Antibody mutations at the surface of a collagen triple helix repeat domain protein

The starting design was an antibody Fv modelled against a collagen triple helix repeat domain protein from Alloactinosynnema sp. L-07. All structures were computed, and the binding changes described here are predictions from modelled interfaces, not measurements.

Target sequence: MAFAGGGSHAYVARDDTLISVLDTATKQVVNLVEVNGLATDVAVTPNGLHAYVTQRTRSRISMIDTTTQAVTPTHVDFRGTADGLAITPDGRRAYVANRTAHTVEVIAIPPVP

Starting design: VH: EVQLVESGPALVKPTQTLTLTCSFSGFSLSDDGILVSWIRQPPGKALEWLALIHFLSNNNYITYSSSLKTRLTISKDTSKSQVVLTMTNMDPVDTATYYCARRDPDSELDAFGIDLWGRGTLVTVSS VL: QPVLTQPPSASGTPGQRVTISCSGSSSNIGNNHVSWYQQVPGTAPKLLIYGDNNRPSGVPDRFSGSKSATSASLAISGLQSEDEADYYCAANDNGLNLTTVFGGGTKLTVL

Here is the predicted structure of the unmutated complex.
Amino acid sequence: MAFAGGGSHAYVARDDTLISVLDTATKQVVNLVEVNGLATDVAVTPNGLHAYVTQRTRSRISMIDTTTQAVTPTHVDFRGTADGLAITPDGRRAYVANRTAHTVEVIAIPPVP
Amino acid sequence: EVQLVESGPALVKPTQTLTLTCSFSGFSLSDDGILVSWIRQPPGKALEWLALIHFLSNNNYITYSSSLKTRLTISKDTSKSQVVLTMTNMDPVDTATYYCARRDPDSELDAFGIDLWGRGTLVTVSS
Amino acid sequence: QPVLTQPPSASGTPGQRVTISCSGSSSNIGNNHVSWYQQVPGTAPKLLIYGDNNRPSGVPDRFSGSKSATSASLAISGLQSEDEADYYCAANDNGLNLTTVFGGGTKLTVL
Repeated sequence: MAFAGGGSHAYVARDDTLISVLDTATKQVVNLVEVNGLATDVAVTPNGLHAYVTQRTRSRISMIDTTTQAVTPTHVDFRGTADGLAITPDGRRAYVANRTAHTVEVIAIPPVP
Repeated sequence: EVQLVESGPALVKPTQTLTLTCSFSGFSLSDDGILVSWIRQPPGKALEWLALIHFLSNNNYITYSSSLKTRLTISKDTSKSQVVLTMTNMDPVDTATYYCARRDPDSELDAFGIDLWGRGTLVTVSS
Repeated sequence: QPVLTQPPSASGTPGQRVTISCSGSSSNIGNNHVSWYQQVPGTAPKLLIYGDNNRPSGVPDRFSGSKSATSASLAISGLQSEDEADYYCAANDNGLNLTTVFGGGTKLTVL
């Protein structure tokens, strides 16, 4: 689970192909985002503009634009299960645990144009 | 053993409201986190998605076809294992076979698609 | 008008290989999985291919799917008379609030 919009919304991974977007005041699901792989974890960048999603069934990390709900695969391709995700406080990198390989993958987060 | 069955009127007059019921057996509507959709098919034409309801414990997510949103209402009755679609102001162009269908997003790796369809119910809109 | 584009018809003789194309956009096929449905006339659609290229249990391995960029393809090898049906591609479309969009369908005739 990760918060965006200054805490007004929560992004929830549910170990299925969907990310739930909740309104934190009402606790209602206000959107579902298809990520095309079993979502295990989610983290939001400090500026709130992007959510990164780890996927158990794919060797990839997906990025959600929190404004448009558009989903883009990242270029990170590794062998194993992506599980566990953290974004640095400066928003420039994401650290991903590769459970199967027992390694940590580092993703550069490009600056927003 | 897992089944969806559509029920409703075979004939509706223009301007009337259509109510369709999808009845389930062999799975629970409250615990599975499944997606149920209504999809229609005019005779000899393509499939058209109408509405979706996502089942979460005490919380549901609902979305509608943008072109038909003002005419559609989808709801569930968990105690009866039913999903209900209501479509207002019917017109002869709405003549179609109406299907309810299930997608389970919590299935095996890459299991992704509408895996269970009802048999469909033909609705004719005629004066 | 269907959002995904398929040829309206295809044909082949028993034993041949036939392909059916499906063309979409970045908001659907480009970023989302493709599924294929077989519909024998007078029956409901049946899931044939999911996740671009996977077969559910009970679907023969002569059916295969592929995807490249914003297009998808269904291939049927060793064509049989019972393959005569309508075939639909589908994908979720993120630009349309997580709706499922369908192709216009392809009527396959086995000669």

Antibody residues are labelled HC (heavy chain) or LC (light chain) and numbered sequentially along each chain; unlabelled residues belong to the target. CDR-H2 lay along the target strand from Gln28 to Leu32, with HC Tyr61 covering most of it. In CDR-H3, HC Arg103 formed a salt bridge with Glu34, and HC Pro105 rested against the loop around Thr17. CDR-L1 gathered around Asn36.

The first design combined HC N60V and LC N92G, and was predicted to strongly destabilize the complex. HC Asn60 had made no lasting contact, whereas LC Asn92 had hydrogen-bonded to Glu34, which a glycine side chain cannot do. The variant could not be placed reliably on the target, so its own contacts were unknown.

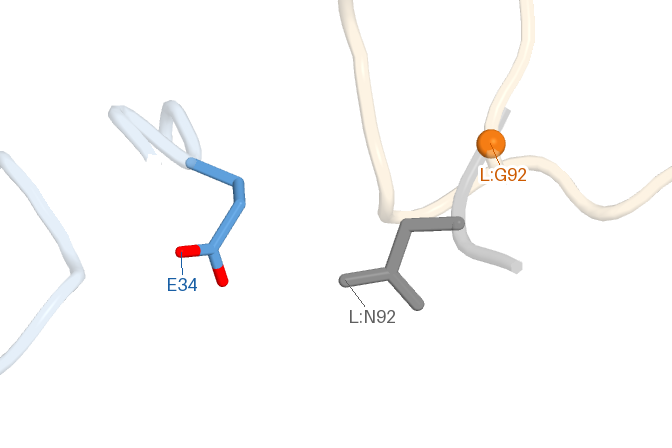
LC N92G beside target Glu34, with the old side chain gray, the new one orange and target residues blue. Throughout, dashed lines are the polar contacts of just the one model drawn; a bond that most other predictions lack is treated as absent in the text.

With HC H54V and HC P105Y, the modelled interface deteriorated sharply, again leaving no trustworthy pose. HC His54 had packed against Leu18 and Leu32, while HC Pro105 had touched Asp16 and Leu18 and made a backbone hydrogen bond with Thr17. Either mutation might have disturbed the fit around Leu18.

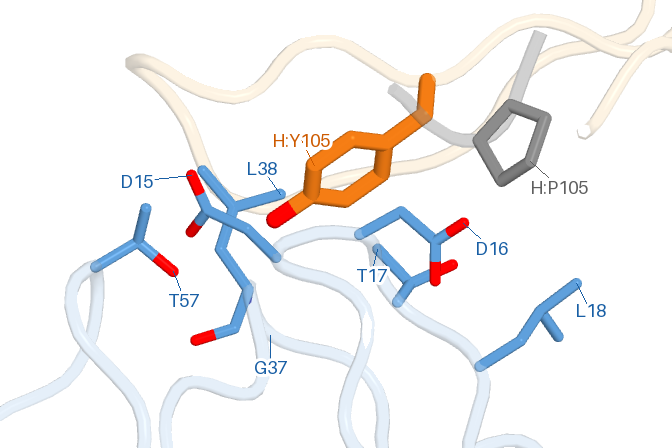
HC P105Y with target Asp16, Thr17 and Leu18.

HC Y61R, HC R103L, HC L109R and LC N32R were together predicted to be highly deleterious. They removed the ring lying on the target strand, the charged partner of Glu34 and an amide bonded to Asn36. HC Leu109 had no stable contact. With so much altered and the placement uncertain, no single cause stood out.

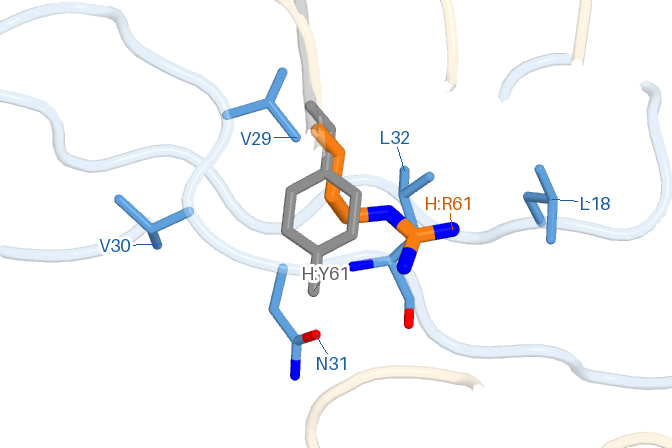
HC Y61R with target Val29 through Leu32.

For HC L56D, HC N59Q, HC R103Y and HC P105S, the predicted effect was strongly negative. HC Leu56 had packed on Val29, a hydrophobic neighbour poorly suited to aspartate, and HC Asn59 on Gln28. The Glu34 salt bridge and the proline's packing were also given up, and no dependable pose emerged.

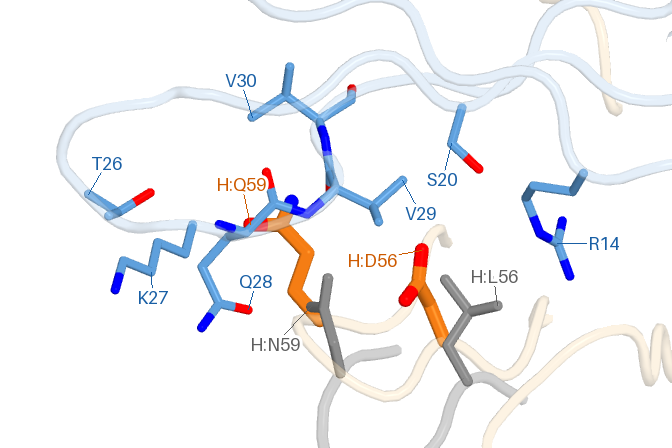
HC L56D and HC N59Q near target Gln28 and Val29.

HC N59S with LC N32H was predicted to stabilize the complex greatly. HC Ser59 hydrogen-bonded with Gln28 and the Val29 backbone, and HC Asn58 gained a backbone bond to Val29, suggesting that the smaller residue let CDR-H2 settle against the strand. LC His32 packed on Glu34 instead of engaging Asn36. Elsewhere, HC Asp32 gained a salt bridge with Arg14, while HC Tyr61 lost its bond to Asn31. The pair shared the credit, and this design became the current lead.

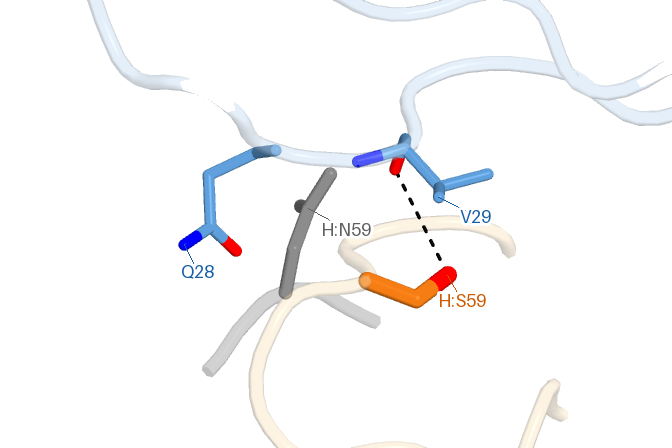
HC N59S beside target Gln28 and Val29.

The next design added HC Y61F, HC P105I, LC N31S and LC L98V to that lead. Its modelled interface deteriorated severely, with no reliable placement. The two LC residues had only grazed the target, while HC Tyr61 had packed on Asn31 and Leu32, and HC Pro105 on Leu18. Phenylalanine keeps the ring but lacks the hydroxyl, whose importance this combination could not establish.

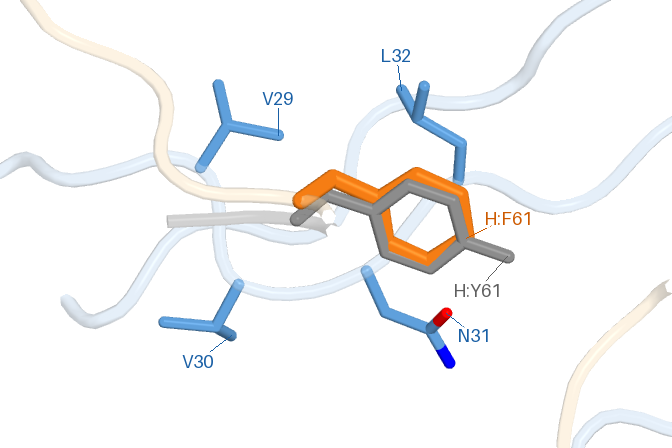
HC Y61F with target Val29 through Leu32.

LC H33E and LC T100R were predicted to be roughly neutral, and neither was kept. LC Glu33 traded histidine's packing on Asn36 for a salt bridge with Arg58, while LC Arg100 found no steady partner. The loss of the salt bridge between HC Asp32 and Arg14 may have offset the new one.

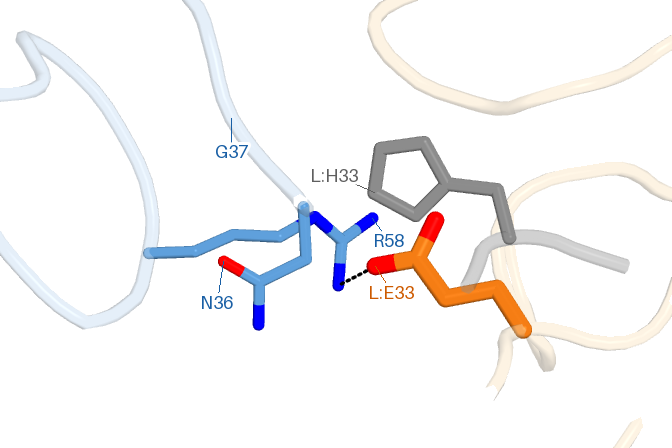
LC H33E with target Asn36, Gly37 and Arg58.

Combining HC Y61N, HC E108L, HC D110N and HC F112V was predicted to destabilize the complex severely. HC Glu108 and HC Phe112 had been peripheral. Likelier causes were the loss of the tyrosine ring and of the charge on HC Asp110, which had paired with Arg58, though no credible pose was available to check.

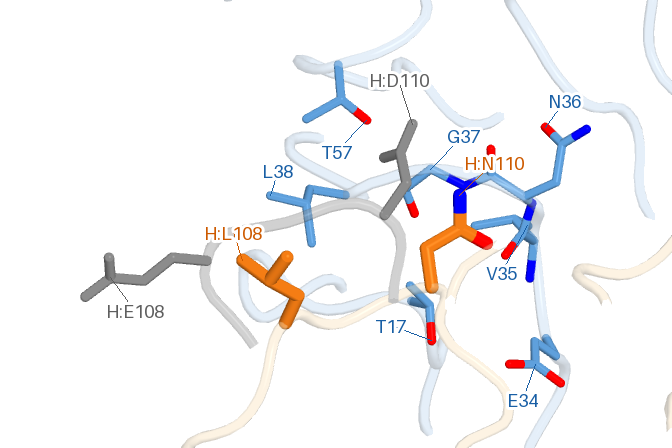
HC D110N and HC E108L near target Gly37, Leu38 and Thr57.

HC P105Y, HC F112V and LC H33E were jointly predicted to be beneficial. Where proline had touched Leu18, the larger HC Tyr105 spread across Asp15, Asp16, Thr17 and Leu38. LC Glu33 again paired with Arg58, as LC Asp52 lost its bridge there, and HC Val112 only brushed Thr17. LC Asn92 lost its bond to Glu34, so that bond appeared dispensable. All three mutations had occurred in rejected designs, a reminder that outcomes belonged to whole combinations. This became the current lead.

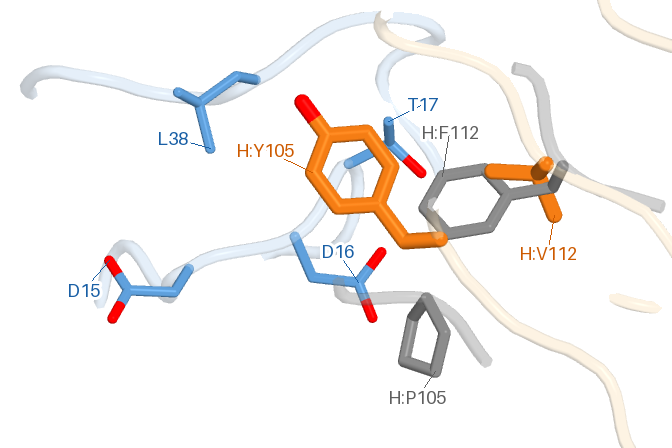
HC P105Y and HC F112V with target Asp15, Asp16, Thr17 and Leu38.

The predicted effect of HC N58S, HC R103K and LC N97T was sharply negative, and the pose became uncertain. HC Arg103 had bridged Asp16 and Glu34 while hydrogen-bonding to Thr17. Lysine keeps the charge, but perhaps could not replace the branched guanidinium group. HC Asn58 had bonded to Val29 through its backbone, and LC Asn97 had no regular contact.

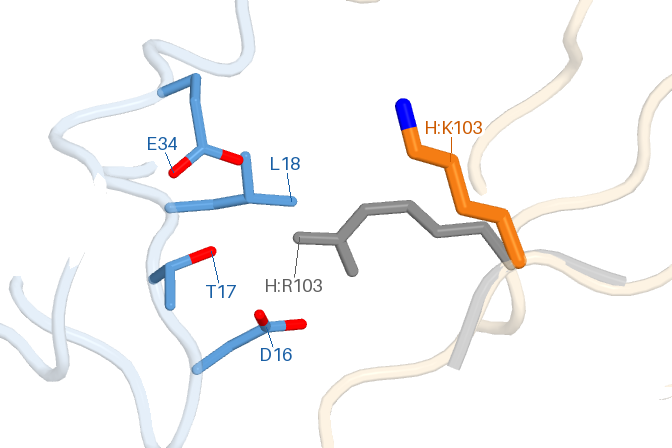
HC R103K with target Asp16, Thr17, Leu18 and Glu34.

HC N58M, HC S59G, HC Y61H and HC R103Y were predicted to be severely deleterious as a set. The first three altered residues lining the target strand, and the fourth removed the positive charge between Asp16 and Glu34. No convincing pose remained to show which mattered most.

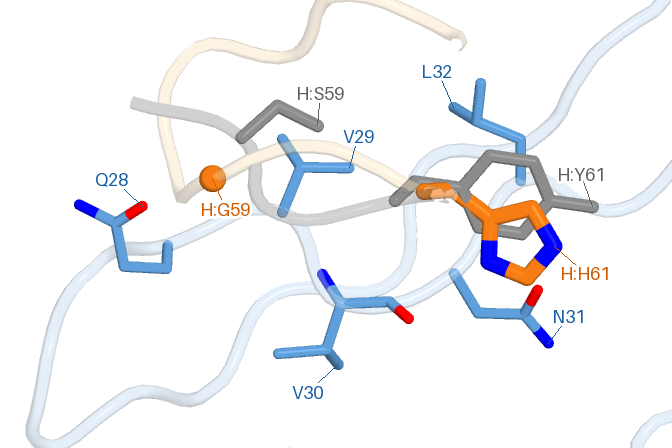
HC Y61H and HC S59G along target Gln28 through Leu32.

A design carrying HC Y61R, HC R103S, HC Y105L and LC E33L was predicted to destabilize the complex strongly. It gave up two packed aromatic rings and the salt bridges to Asp16, Glu34 and Arg58. These widespread losses plausibly explained why it could not be positioned with confidence.

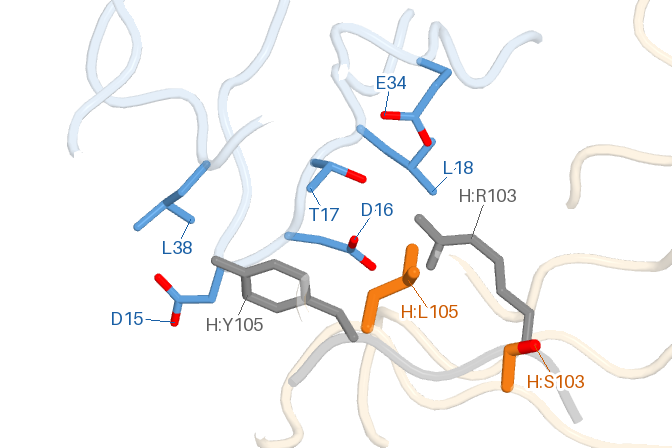
HC Y105L and HC R103S near target Asp16, Thr17 and Glu34.

After HC S57Y and HC N58S, the modelled interface deteriorated. Neither new residue held a contact, whereas HC Ser57 had grazed Gln28 and HC Asn58 had bonded to Val29. Neighbouring HC Ser59 also lost its hold on both, suggesting that the loop had shifted. New bonds to Asn31 and Val71 evidently did not compensate.

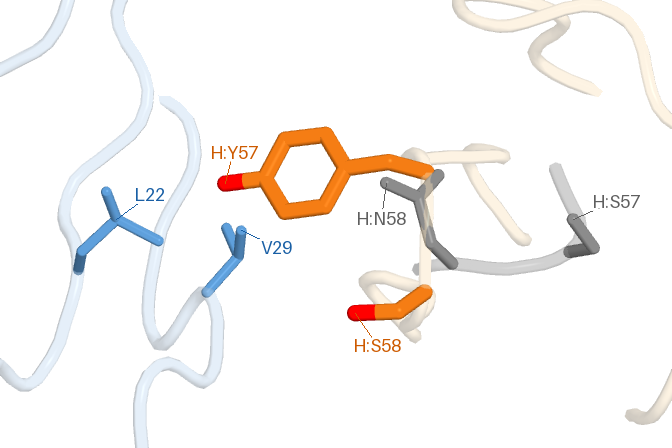
HC N58S and HC S57Y near target Leu22 and Val29.

For HC V36I, HC S59D, HC S107P and LC N97G, the predicted effect was positive. Only HC Asp59 steadily touched the target, keeping serine's packing on Val29 but not its bond to Gln28. HC His54 gained a hydrogen bond to Arg14, and HC Tyr61 added packing on Val30 and a bond to Asn31, although backbone bonds to Val29 disappeared. The mutated residues' contacts did not explain the gain, which may have come from altered loop shapes. All four passed into the current lead.

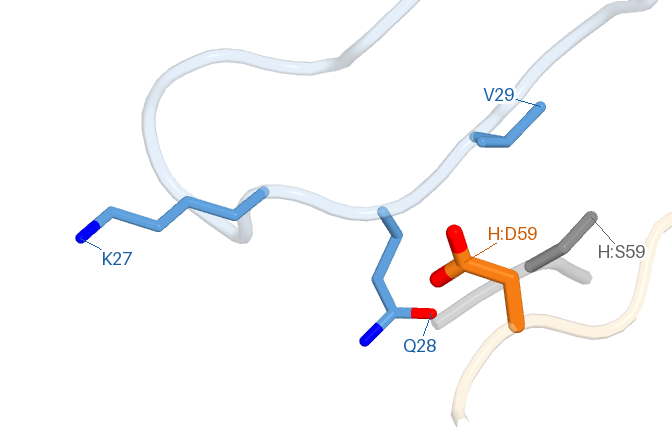
HC S59D with target Lys27, Gln28 and Val29.

HC N58Q, HC D59Q, HC D110Y and LC E33Q were predicted to be deleterious. HC Gln58 remained out of contact, HC Gln59 gained a bond to the Val29 backbone, and HC Tyr110 packed broadly. However, the hydrogen bonds of HC Asp110 to Leu38 and Thr57 vanished, as did the salt bridges from it and LC Glu33 to Arg58. Extra packing apparently could not replace that polar network.

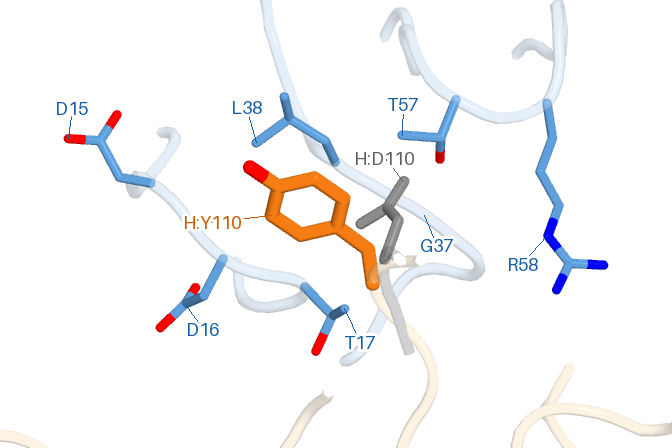
HC D110Y with target Leu38, Thr57 and Arg58.

The best design overall therefore carried HC V36I, N59D, P105Y, S107P and F112V, with LC N32H, H33E and N97G. Its pose was confident, and it was predicted to stabilize the complex greatly relative to the start.

Final design: VH: EVQLVESGPALVKPTQTLTLTCSFSGFSLSDDGILISWIRQPPGKALEWLALIHFLSNDNYITYSSSLKTRLTISKDTSKSQVVLTMTNMDPVDTATYYCARRDYDPELDAVGIDLWGRGTLVTVSS VL: QPVLTQPPSASGTPGQRVTISCSGSSSNIGNHEVSWYQQVPGTAPKLLIYGDNNRPSGVPDRFSGSKSATSASLAISGLQSEDEADYYCAANDNGLGLTTVFGGGTKLTVL

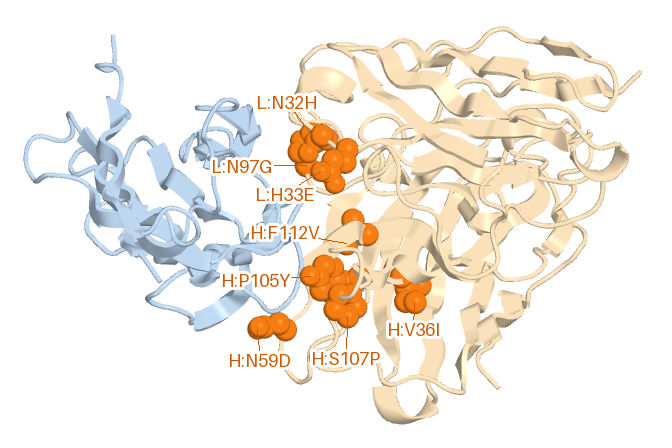
The final complex, with the target pale blue, the binder pale orange and side chains differing from the start as orange spheres.

Against this target, the predictions favored tyrosine at HC 61 along Val30 to Leu32 and arginine at HC 103 facing Glu34. Every design replacing either fared far worse, although always alongside other mutations. They also favored acidic side chains at HC 110 and LC 33 beside Arg58, tyrosine at HC 105 over Asp15 to Thr17, and a compact serine or aspartate at HC 59 against Val29. Histidines at HC 54 and LC 32 supplied both packing and hydrogen bonds, and LC Leu98 covered the hydrophobic Leu18 and Leu32. The changes to avoid were those that stripped Glu34 or Arg58 of charged partners, replaced HC Tyr61, or pulled CDR-H2 away from the target strand.